# Editing a minibinder against a C-type lectin domain

An isoleucine stands near the end of a helix in the target, a C-type lectin domain-containing protein from Characiphysae. A histidine lies one turn before it, and a loop and a short strand extend the surrounding surface. The binder is a 75-residue helical miniprotein that meets this site mainly through its second and third helices.

Target sequence: SPFNFNSYSTYNKKKNTEPYILVEEKKSWHDAQRHCRLHHRDLTSVRNKSERKQIEHAVKILHFSRLWIGLFNESWEWSDKSNASFRYWESSQPDNQENNENCATVHTVDQGYWHDENCKKTHPFICHEGEFYSI

Starting binder sequence: DDEDDDNLTPEERQEKLQQKAEESSKDFEAAVKELGEEIKKASSAEEKAKIIRRLGFIIQIFLQYQNYLLSEMAN

Structure prediction before any mutation:
């Protein structure tokens, strides 16, 4: 068959056009990561300016204040293990207030700039779908 | 933004959810118009394809958010 799910999945895996999935349920960063890994691929990485613009448009139409993305840890690495070095921190971020802010959010009020945040706070989040689900 | 929601009556919560749905719809319409103009100005098929994919994502996110708000109003 010329148009089956396998063909669609292959294109998505090989292109920087993988679909994003918004999860409106508020979860801690770790629970959000677990959700994305269970139901999709992982919390999303933001690898370049084009991907950042896609997310910026989404945050303008969503009336959540912050959304988790996959950047975390003392080394600020991506949950999906992407080696992308692109960053979009707001000025003076990360600031690690109170020494327990090692997870990153996209902040809706400042053009989608990133802020570090306490990983135990709950927010909606963005997964990305890296591989098509096999039946 | 969620801390104020803890103090709302059921009626106030419903009204706030409706307001969020209306505001999101206005923002969605504006985003669609903006992307439509970008497609008209795009100089290549590749650039048009990128804008169309961005539009697809915004449509998906809008529908998910509206469904989320409707589900919240039903609870």
């Amino acid at each position: 068959s010329p148009f089956n799910f396998n063909s669609y999945s292959t294109y998505n895996k090989k292109k920087n056009t993988e679909p994003y999935i918004l999860v409106e349920e508020k979860k801690s960063w770790h629970d959000a990561q677990r959700h994305c890994r269970l139901h999709h691929r992982d919390l999303t990485s933001v690898r370049n300016k084009s991907e950042r613009k896609q997310i910026e448009h989404a945050v303008k139409i969503l009336h959540f204040s912050r959304l988790w993305i996959g950047l975390f840890n003392e080394s600020w690495e991506w949950s999906d293990k992407s080696n992308a070095s692109f960053r979009y921190w707001e000025s003076s971020q990360p600031d690690n207030q109170e020494n327990n802010e090692n997870c990153a959010t996209v902040h809706t009020v400042d053009q989608g700039y990133w802020h570090d945040e306490n990983c135990k706070k709950t927010h909606p989040f963005i997964c990305h779908e890296g591989e098509f689900y096999s039946i | 933004d969620d801390e104020d929601d803890d103090n709302l009556t059921p009626e106030e919560r419903q009204e706030k959810l409706q307001q969020k749905a209306e505001e999101s719809s206005k923002d969605f319409e504006a985003a669609v118009k903006e992307l439509g103009e970008e497609i008209k100005k795009a100089s290549s098929a590749e650039e048009k394809a990128k804008i169309i994919r961005r539009l697809g994502f915004i449509i998906q996110i809008f529908l998910q958010y509206q469904n989320y708000l409707l589900s919240e109003m039903a609870n």

Every structure and binding outcome here comes from computation rather than experiment. Each variant is made from the running best, initially the starting design, and compared with it.

## Asp1→Ser

Binder Asp1, in the N-terminal loop, only grazes target Ser65. Think of Asp1→Ser as a neutral edit for predicted binding. Ser1 finds no steady partner, and binder Asp2 stops packing against target Lys26, which suggests that these contacts contribute little. The starting design stays.

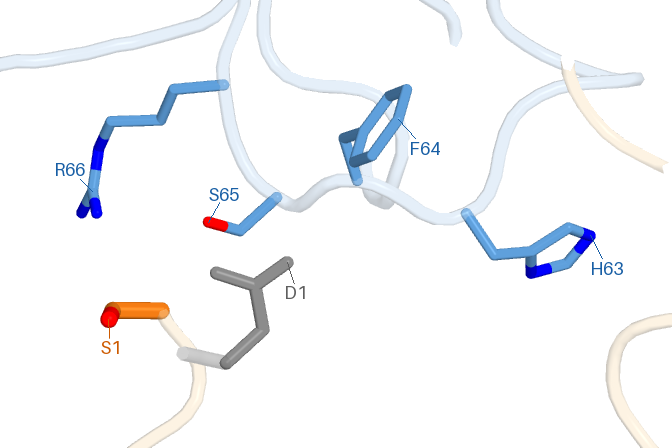
Asp1→Ser, with the old side chain gray, the new one orange, and target His63, Phe64, Ser65 and Arg66 blue. In every panel, a dashed line is a polar contact in that particular model; the description keeps to bonds found in a majority of the models.

## Glu23→Lys + Arg54→Gln

Binder Glu23, in helix 2, rests against target His63, while Arg54, in helix 3, lies against target Gln54 and His57. This variant's predicted affinity rises above the running best, and both edits are kept. Lys23 still meets His63, and binder Gln54 has no steady contact. Binder Ile58 and Phe62 now reach target Ile61, while binder Asp27 leaves it and Asp2 leaves target Lys26. The added hydrophobic packing may explain the gain, but neither edit can be credited alone.

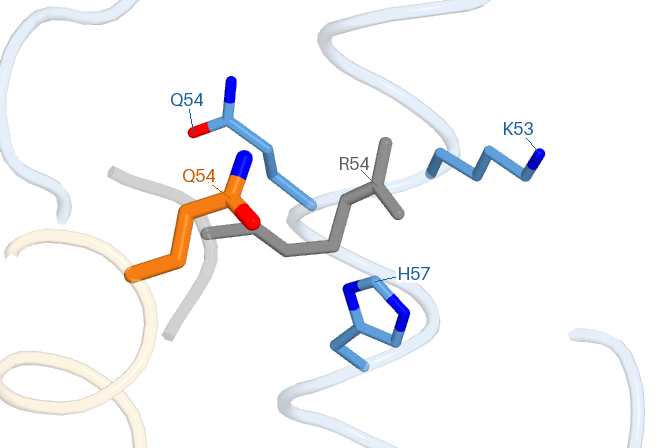
Arg54→Gln beside target Lys53, Gln54 and His57.

## Asp1→Ser + Lys23→Glu + Asp27→Ser + Gly56→Asn

In the running best, Asp1 hydrogen-bonds to target Ser65, and Lys23 touches target His63. Asp27, in helix 2, meets target Lys60 and hydrogen-bonds to His63, while Gly56, in helix 3, has no steady partner. Modeling suggests that the binder gains affinity with these edits, and all are carried forward. Ser27 hydrogen-bonds to the Lys60 backbone and nestles against target Lys60 and Ile61. Glu23 still meets His63, whereas Ser1 and Asn56 make no lasting contact. Ser27 is a plausible contributor, though its effect is not isolated.

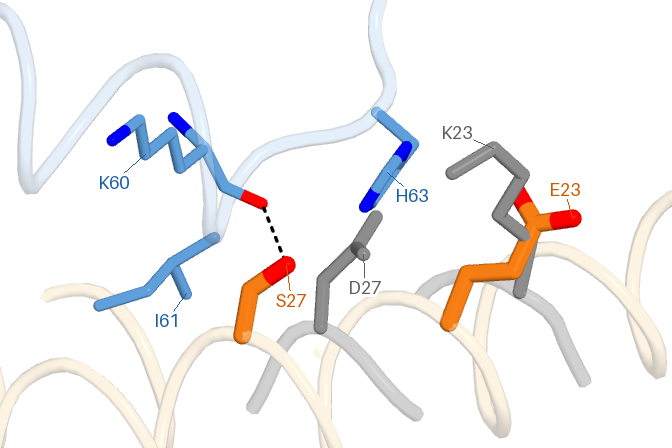
Asp27→Ser + Lys23→Glu with target Lys60, Ile61 and His63.

## Glu3→Tyr + Gln54→Arg

Binder Glu3, in helix 1, has no steady contact, and binder Gln54 touches the target's own Gln54. Computationally, the variant binds less favorably than the running best and is set aside. Tyr3 stays unengaged, Arg54 adds hydrogen bonds to target Ser50 and Gln54, and binder Glu34 gains one to target His57. These added contacts do not explain the decline.

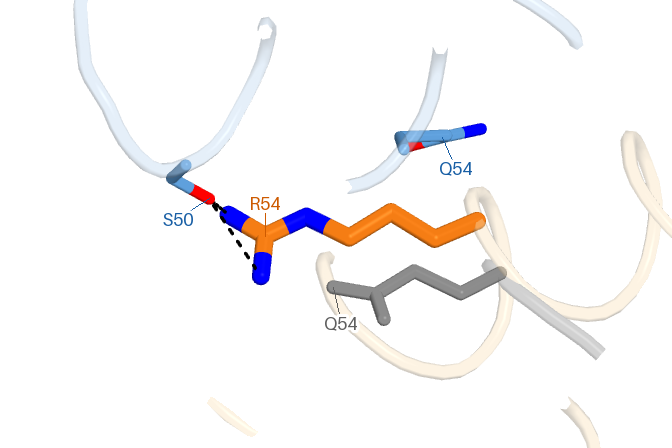
Gln54→Arg with target Ser50 and Gln54.

## Phe28→Leu

Binder Phe28, in helix 2, leans on target Ile61. Think of Phe28→Leu as a downgrade to predicted binding. Leucine scarcely reaches Ile61, so the larger ring probably covers it better. Phe28 stays.

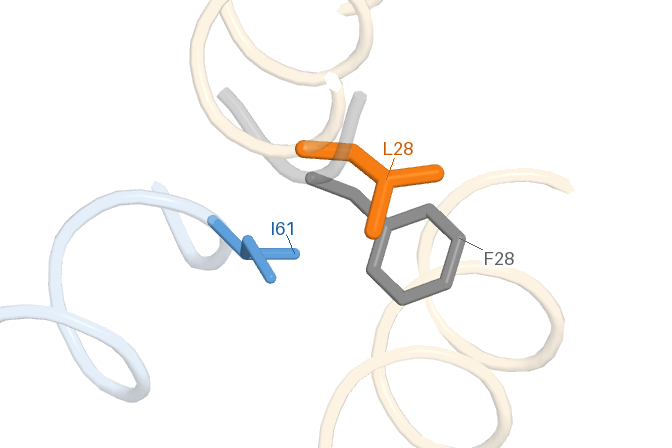
Phe28→Leu beside target Ile61.

## Ser27→Gln

Binder Ser27 touches target Lys60 and Ile61 and hydrogen-bonds to the Lys60 backbone. The Ser27→Gln variant's predicted affinity stays about level with the running best. Glutamine keeps the packing without the hydrogen bond, suggesting that the bond is dispensable. Ser27 is retained.

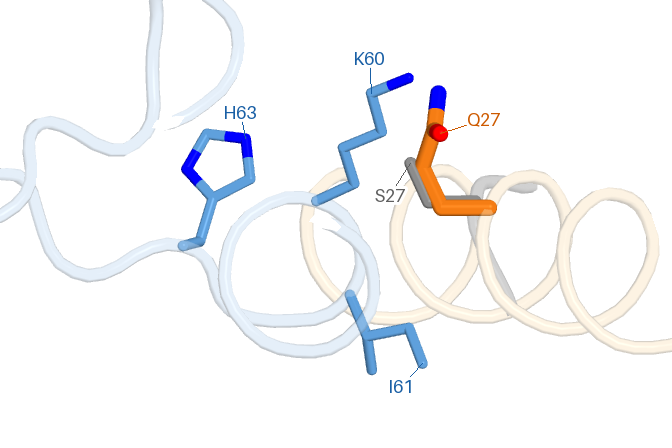
Ser27→Gln with target Lys60, Ile61 and His63.

## Tyr65→Leu

Binder Tyr65, in helix 3, lies across the target loop at Leu62, His63 and Phe64. Modeling suggests that, upon Tyr65→Leu, the binder loses much of its affinity. The variant cannot be placed reliably, so its contacts are unknown. Leucine probably cannot span the loop as a broad aromatic ring does, and Tyr65 stays.

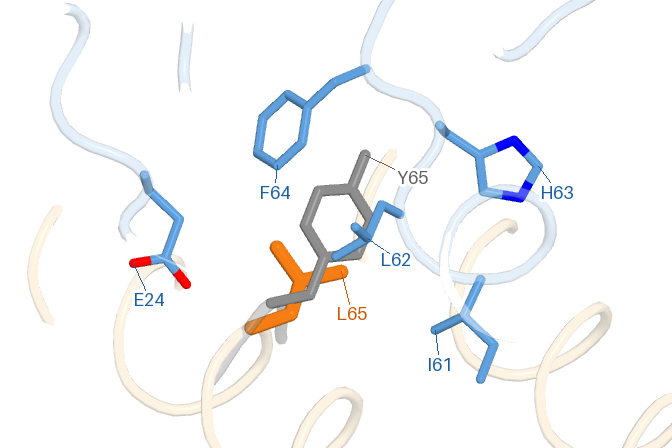
Tyr65→Leu with target Glu24, Ile61, Leu62, His63 and Phe64.

## Phe57→Leu

Binder Phe57, in helix 3, contacts Tyr20 on the target strand and Gln54 and Ala58 on the target helix. Computationally, the binder carrying Phe57→Leu binds far less favorably than the running best. No dependable bound arrangement emerges. The ring likely fills a space between strand and helix that leucine, although hydrophobic, cannot. The edit is dropped.

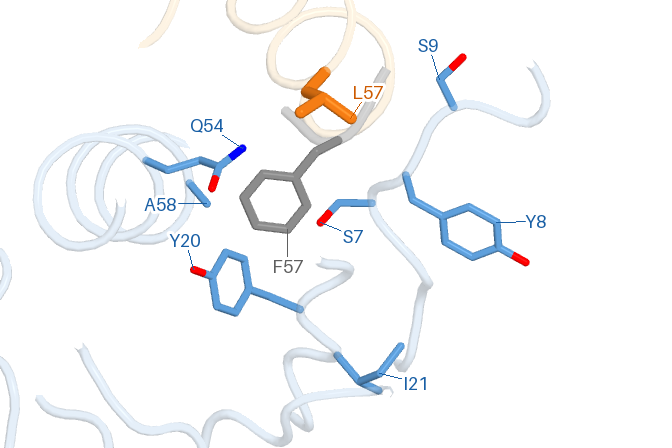
Phe57→Leu among target residues including Tyr20, Ile21, Gln54 and Ala58.

## Ser25→Ala + Glu38→Arg + Ile61→Ser + Tyr68→Phe

In binder helix 2, Ser25 has no steady contact and Glu38 forms a salt bridge with target Lys53. In helix 3, Ile61 meets target Ala58, Ile61 and Leu62, and Tyr68 meets target Glu24 and Phe64. Think of this combination as a large downgrade to predicted binding. The binder's placement becomes uncertain. Serine on a hydrophobic patch and a charge reversal facing lysine are both plausible causes, but they cannot be separated. None of the edits is kept.

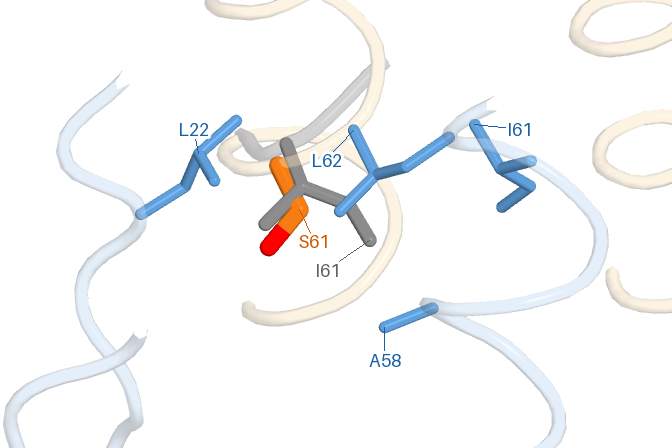
Ile61→Ser, with the variant laid onto the earlier design's pose, beside target Leu22, Ala58, Ile61 and Leu62.

## Ile58→Ala

Binder Ile58, in helix 3, sits against target His57 and Ile61. The Ile58→Ala variant's predicted affinity sinks far below the running best. The model settles on no trustworthy complex, perhaps because a lone methyl group leaves a gap over the target helix. Ile58 remains.

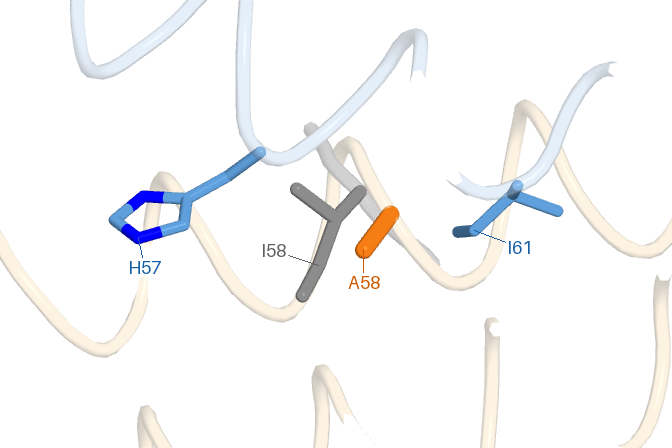
Ile58→Ala with target His57 and Ile61.

## Ala31→Ile

Binder Ala31, in helix 2, touches target His57. Modeling suggests that, upon Ala31→Ile, the binder gains affinity, and this becomes the running best. Ile31 reaches target Ile61 as well as His57, and binder Glu34 gains a hydrogen bond to His57. The branched side chain appears to fill space that alanine leaves empty.

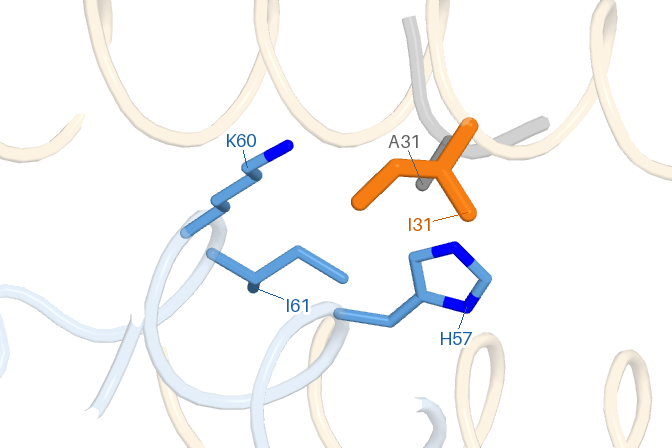
Ala31→Ile with target His57, Lys60 and Ile61.

## Phe62→Leu

Binder Phe62, in helix 3, contacts target Ile61. Computationally, the binder carrying Phe62→Leu binds comparably to the running best, which stays unchanged. Leucine preserves the contact, and binder Ser24 also settles against that isoleucine. An aromatic ring seems optional here.

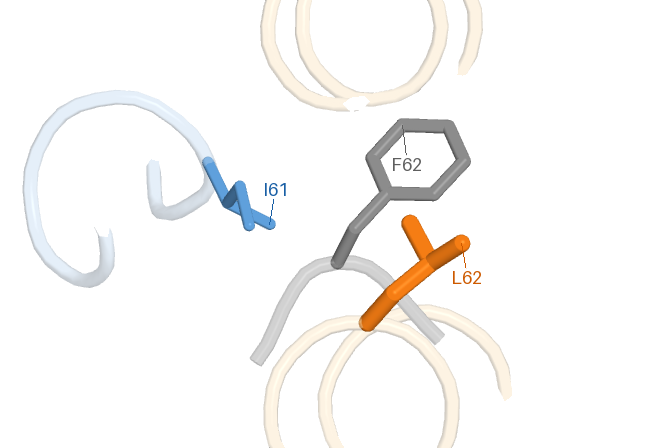
Phe62→Leu beside target Ile61.

## Ser1→Asn + Glu34→Ala + Lys50→Leu + Gln54→Asn

Binder Ser1 brushes target Ser65, and Glu34, in helix 2, hydrogen-bonds to target His57. In binder helix 3, Lys50 has no steady partner and Gln54 touches target Gln54. Think of this set as a downgrade to predicted binding, so it is left behind. Asn1 and Ala34 make no lasting contact, Leu50 reaches target Asn16, and Asn54 keeps its packing while adding a hydrogen bond to His57. Losing the Glu34 bond may outweigh these additions, although no edit is isolated.

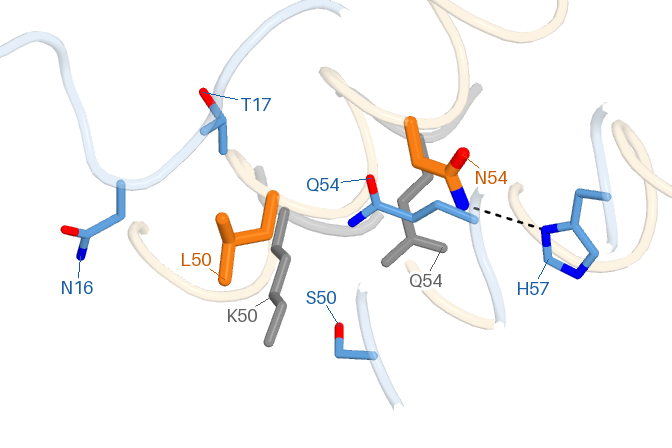
Gln54→Asn + Lys50→Leu with target Asn16, Thr17, Ser50, Gln54 and His57.

## Gln60→Arg

Binder Gln60, in helix 3, makes no steady target contact. The Gln60→Arg variant's predicted affinity rises above the running best, and the edit is adopted. Arg60 hydrogen-bonds to the backbone of target Tyr20, while binder Arg53 loses touch with target Thr17. Arginine's length probably brings a hydrogen-bond donor within reach of the strand.

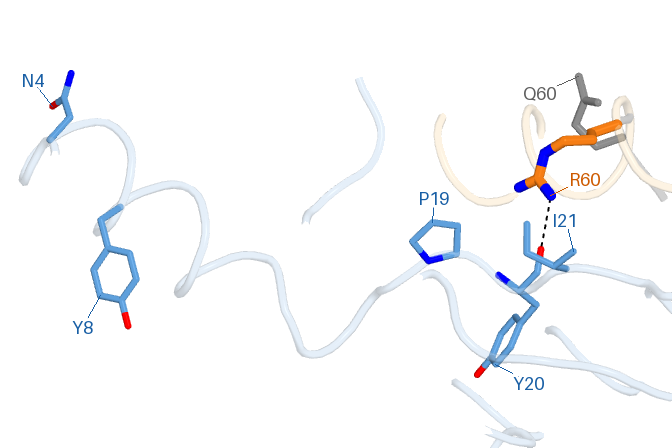
Gln60→Arg with target Asn4, Tyr8, Pro19, Tyr20 and Ile21.

## Glu34→Lys

Binder Glu34 hydrogen-bonds to target His57. Modeling suggests that, upon Glu34→Lys, the binder loses affinity. Lysine only skims His57. It cannot accept a hydrogen bond as a carboxylate can, and its charge may be unwelcome near target Lys53. Glu34 stays.

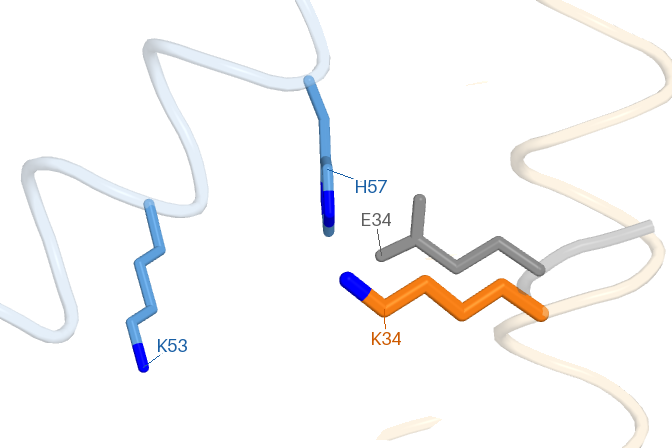
Glu34→Lys with target Lys53 and His57.

## Ser27→Glu + Ile58→Asn

Binder Ser27 engages target Lys60 and Ile61, while Ile58 covers target His57 and Ile61. Computationally, this variant binds far less favorably than the running best and is discarded. Glu27 retains only packing against Lys60, and Asn58 only against target Ile61. Given the Ile58→Ala result, lost hydrophobic bulk at position 58 is a likely cause, though Glu27 may contribute.

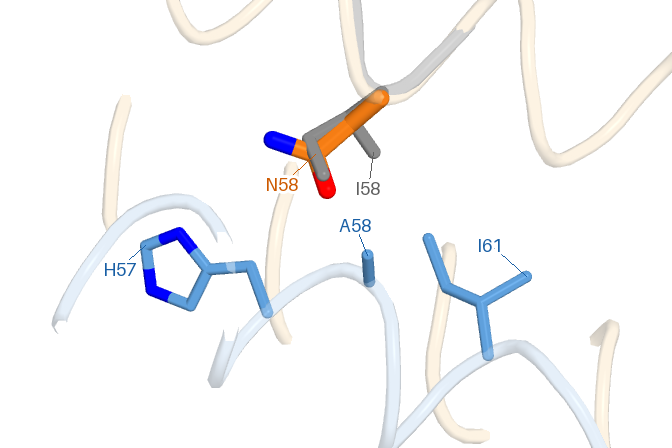
Ile58→Asn with target His57, Ala58 and Ile61.

## Gln64→Val

Binder Gln64, in helix 3, lies against target Leu22 and Glu24, hydrogen-bonding to Glu24 and to the Leu22 backbone. Think of Gln64→Val as a downgrade to predicted binding. Valine makes only glancing contact with both residues, presumably because it lacks glutamine's reach and its amide group. Gln64 is retained.

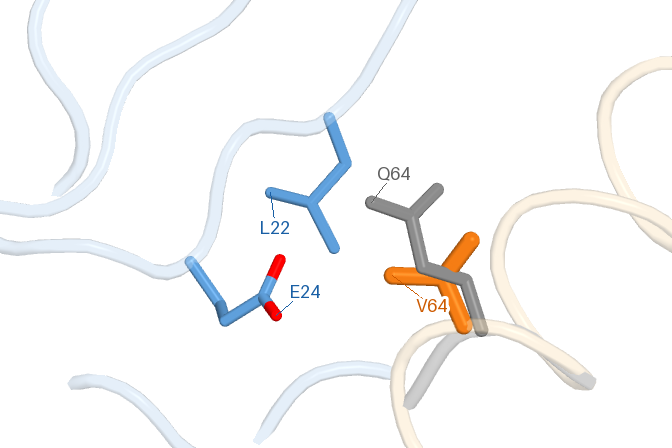
Gln64→Val with target Leu22 and Glu24.

## Ile31→Phe

Binder Ile31 fits against target His57 and Ile61. The Ile31→Phe variant's predicted affinity sinks far below the running best. The ring touches both residues and target Lys60 too, but binder Glu34 loses its hydrogen bond to His57. With alanine also trailing isoleucine, the space appears to suit a medium-sized side chain, and phenylalanine may crowd it. Ile31 stays.

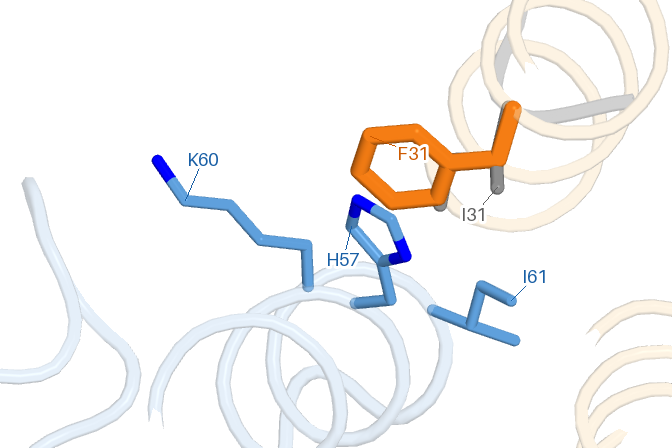
Ile31→Phe with target His57, Lys60 and Ile61.

## Phe28→Gln + Glu34→Arg

Binder Phe28 rests on target Ile61, and Glu34 hydrogen-bonds to target His57. Modeling suggests that the binder roughly retains its affinity, and the running best stands. The variant docks differently, however. Gln28 hydrogen-bonds to target Tyr133, while Arg34 bonds to the backbone of target Asn16 and forms a salt bridge with target Glu18. New partners may offset the lost ones, so the result does not show that the original pose tolerates these edits.

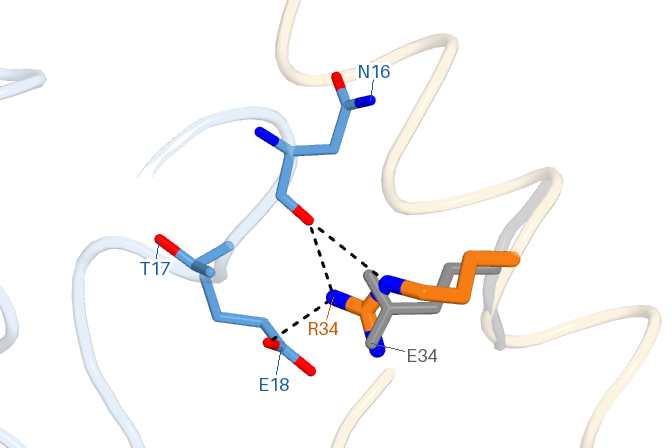
Glu34→Arg, with the old binder laid onto the new pose, beside target Asn16, Thr17 and Glu18.

## Asp1→Ser + Asp27→Ser + Ala31→Ile + Arg54→Gln + Gly56→Asn + Gln60→Arg

The best design overall is the Gln60→Arg variant, which carries these accumulated edits, with position 23 back at its original glutamate. It is predicted to bind far better than the starting design, and its interface is modeled with confidence.

Final binder sequence: SDEDDDNLTPEERQEKLQQKAEESSKSFEAIVKELGEEIKKASSAEEKAKIIRQLNFIIRIFLQYQNYLLSEMAN

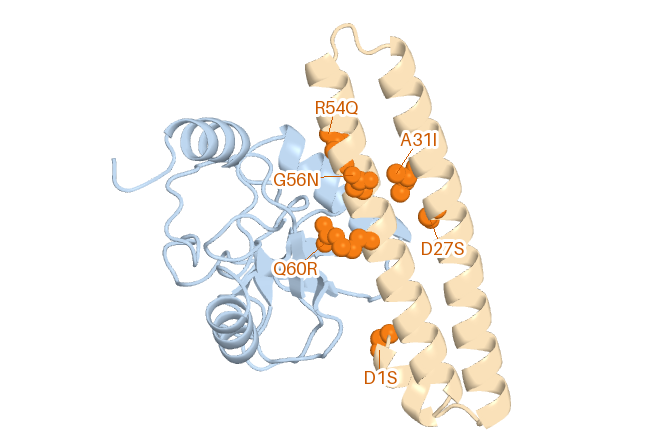
The final complex, with the target pale blue, the binder pale orange, and side chains that differ from the start as orange spheres.

## What this target wants from a binder

The predictions favor close hydrophobic packing around target Ile61 and His57, supplied by binder Ile31 and Ile58, with Phe28 and either phenylalanine or leucine at position 62. Binder Ile61 joins this patch, although it is never edited alone. On either side, the models favor aromatic rings: binder Phe57 against target Tyr20 and Ala58, and binder Tyr65 across the target's Leu62–Phe64 loop.

Around this core, the favored polar side chains are those that reach a specific partner: binder Glu34 to target His57, Arg60 to the target Tyr20 backbone, and Gln64 to the target Leu22 backbone and Glu24. Serine and glutamine serve about equally at binder position 27.

In this pose, the predictions argue against leucine at binder positions 28, 57 and 65, a small or probably a polar residue at 58, phenylalanine at 31, lysine at 34 and valine at 64. They favor side chains that match the available space and chemistry, since extra contacts can accompany weaker predicted binding.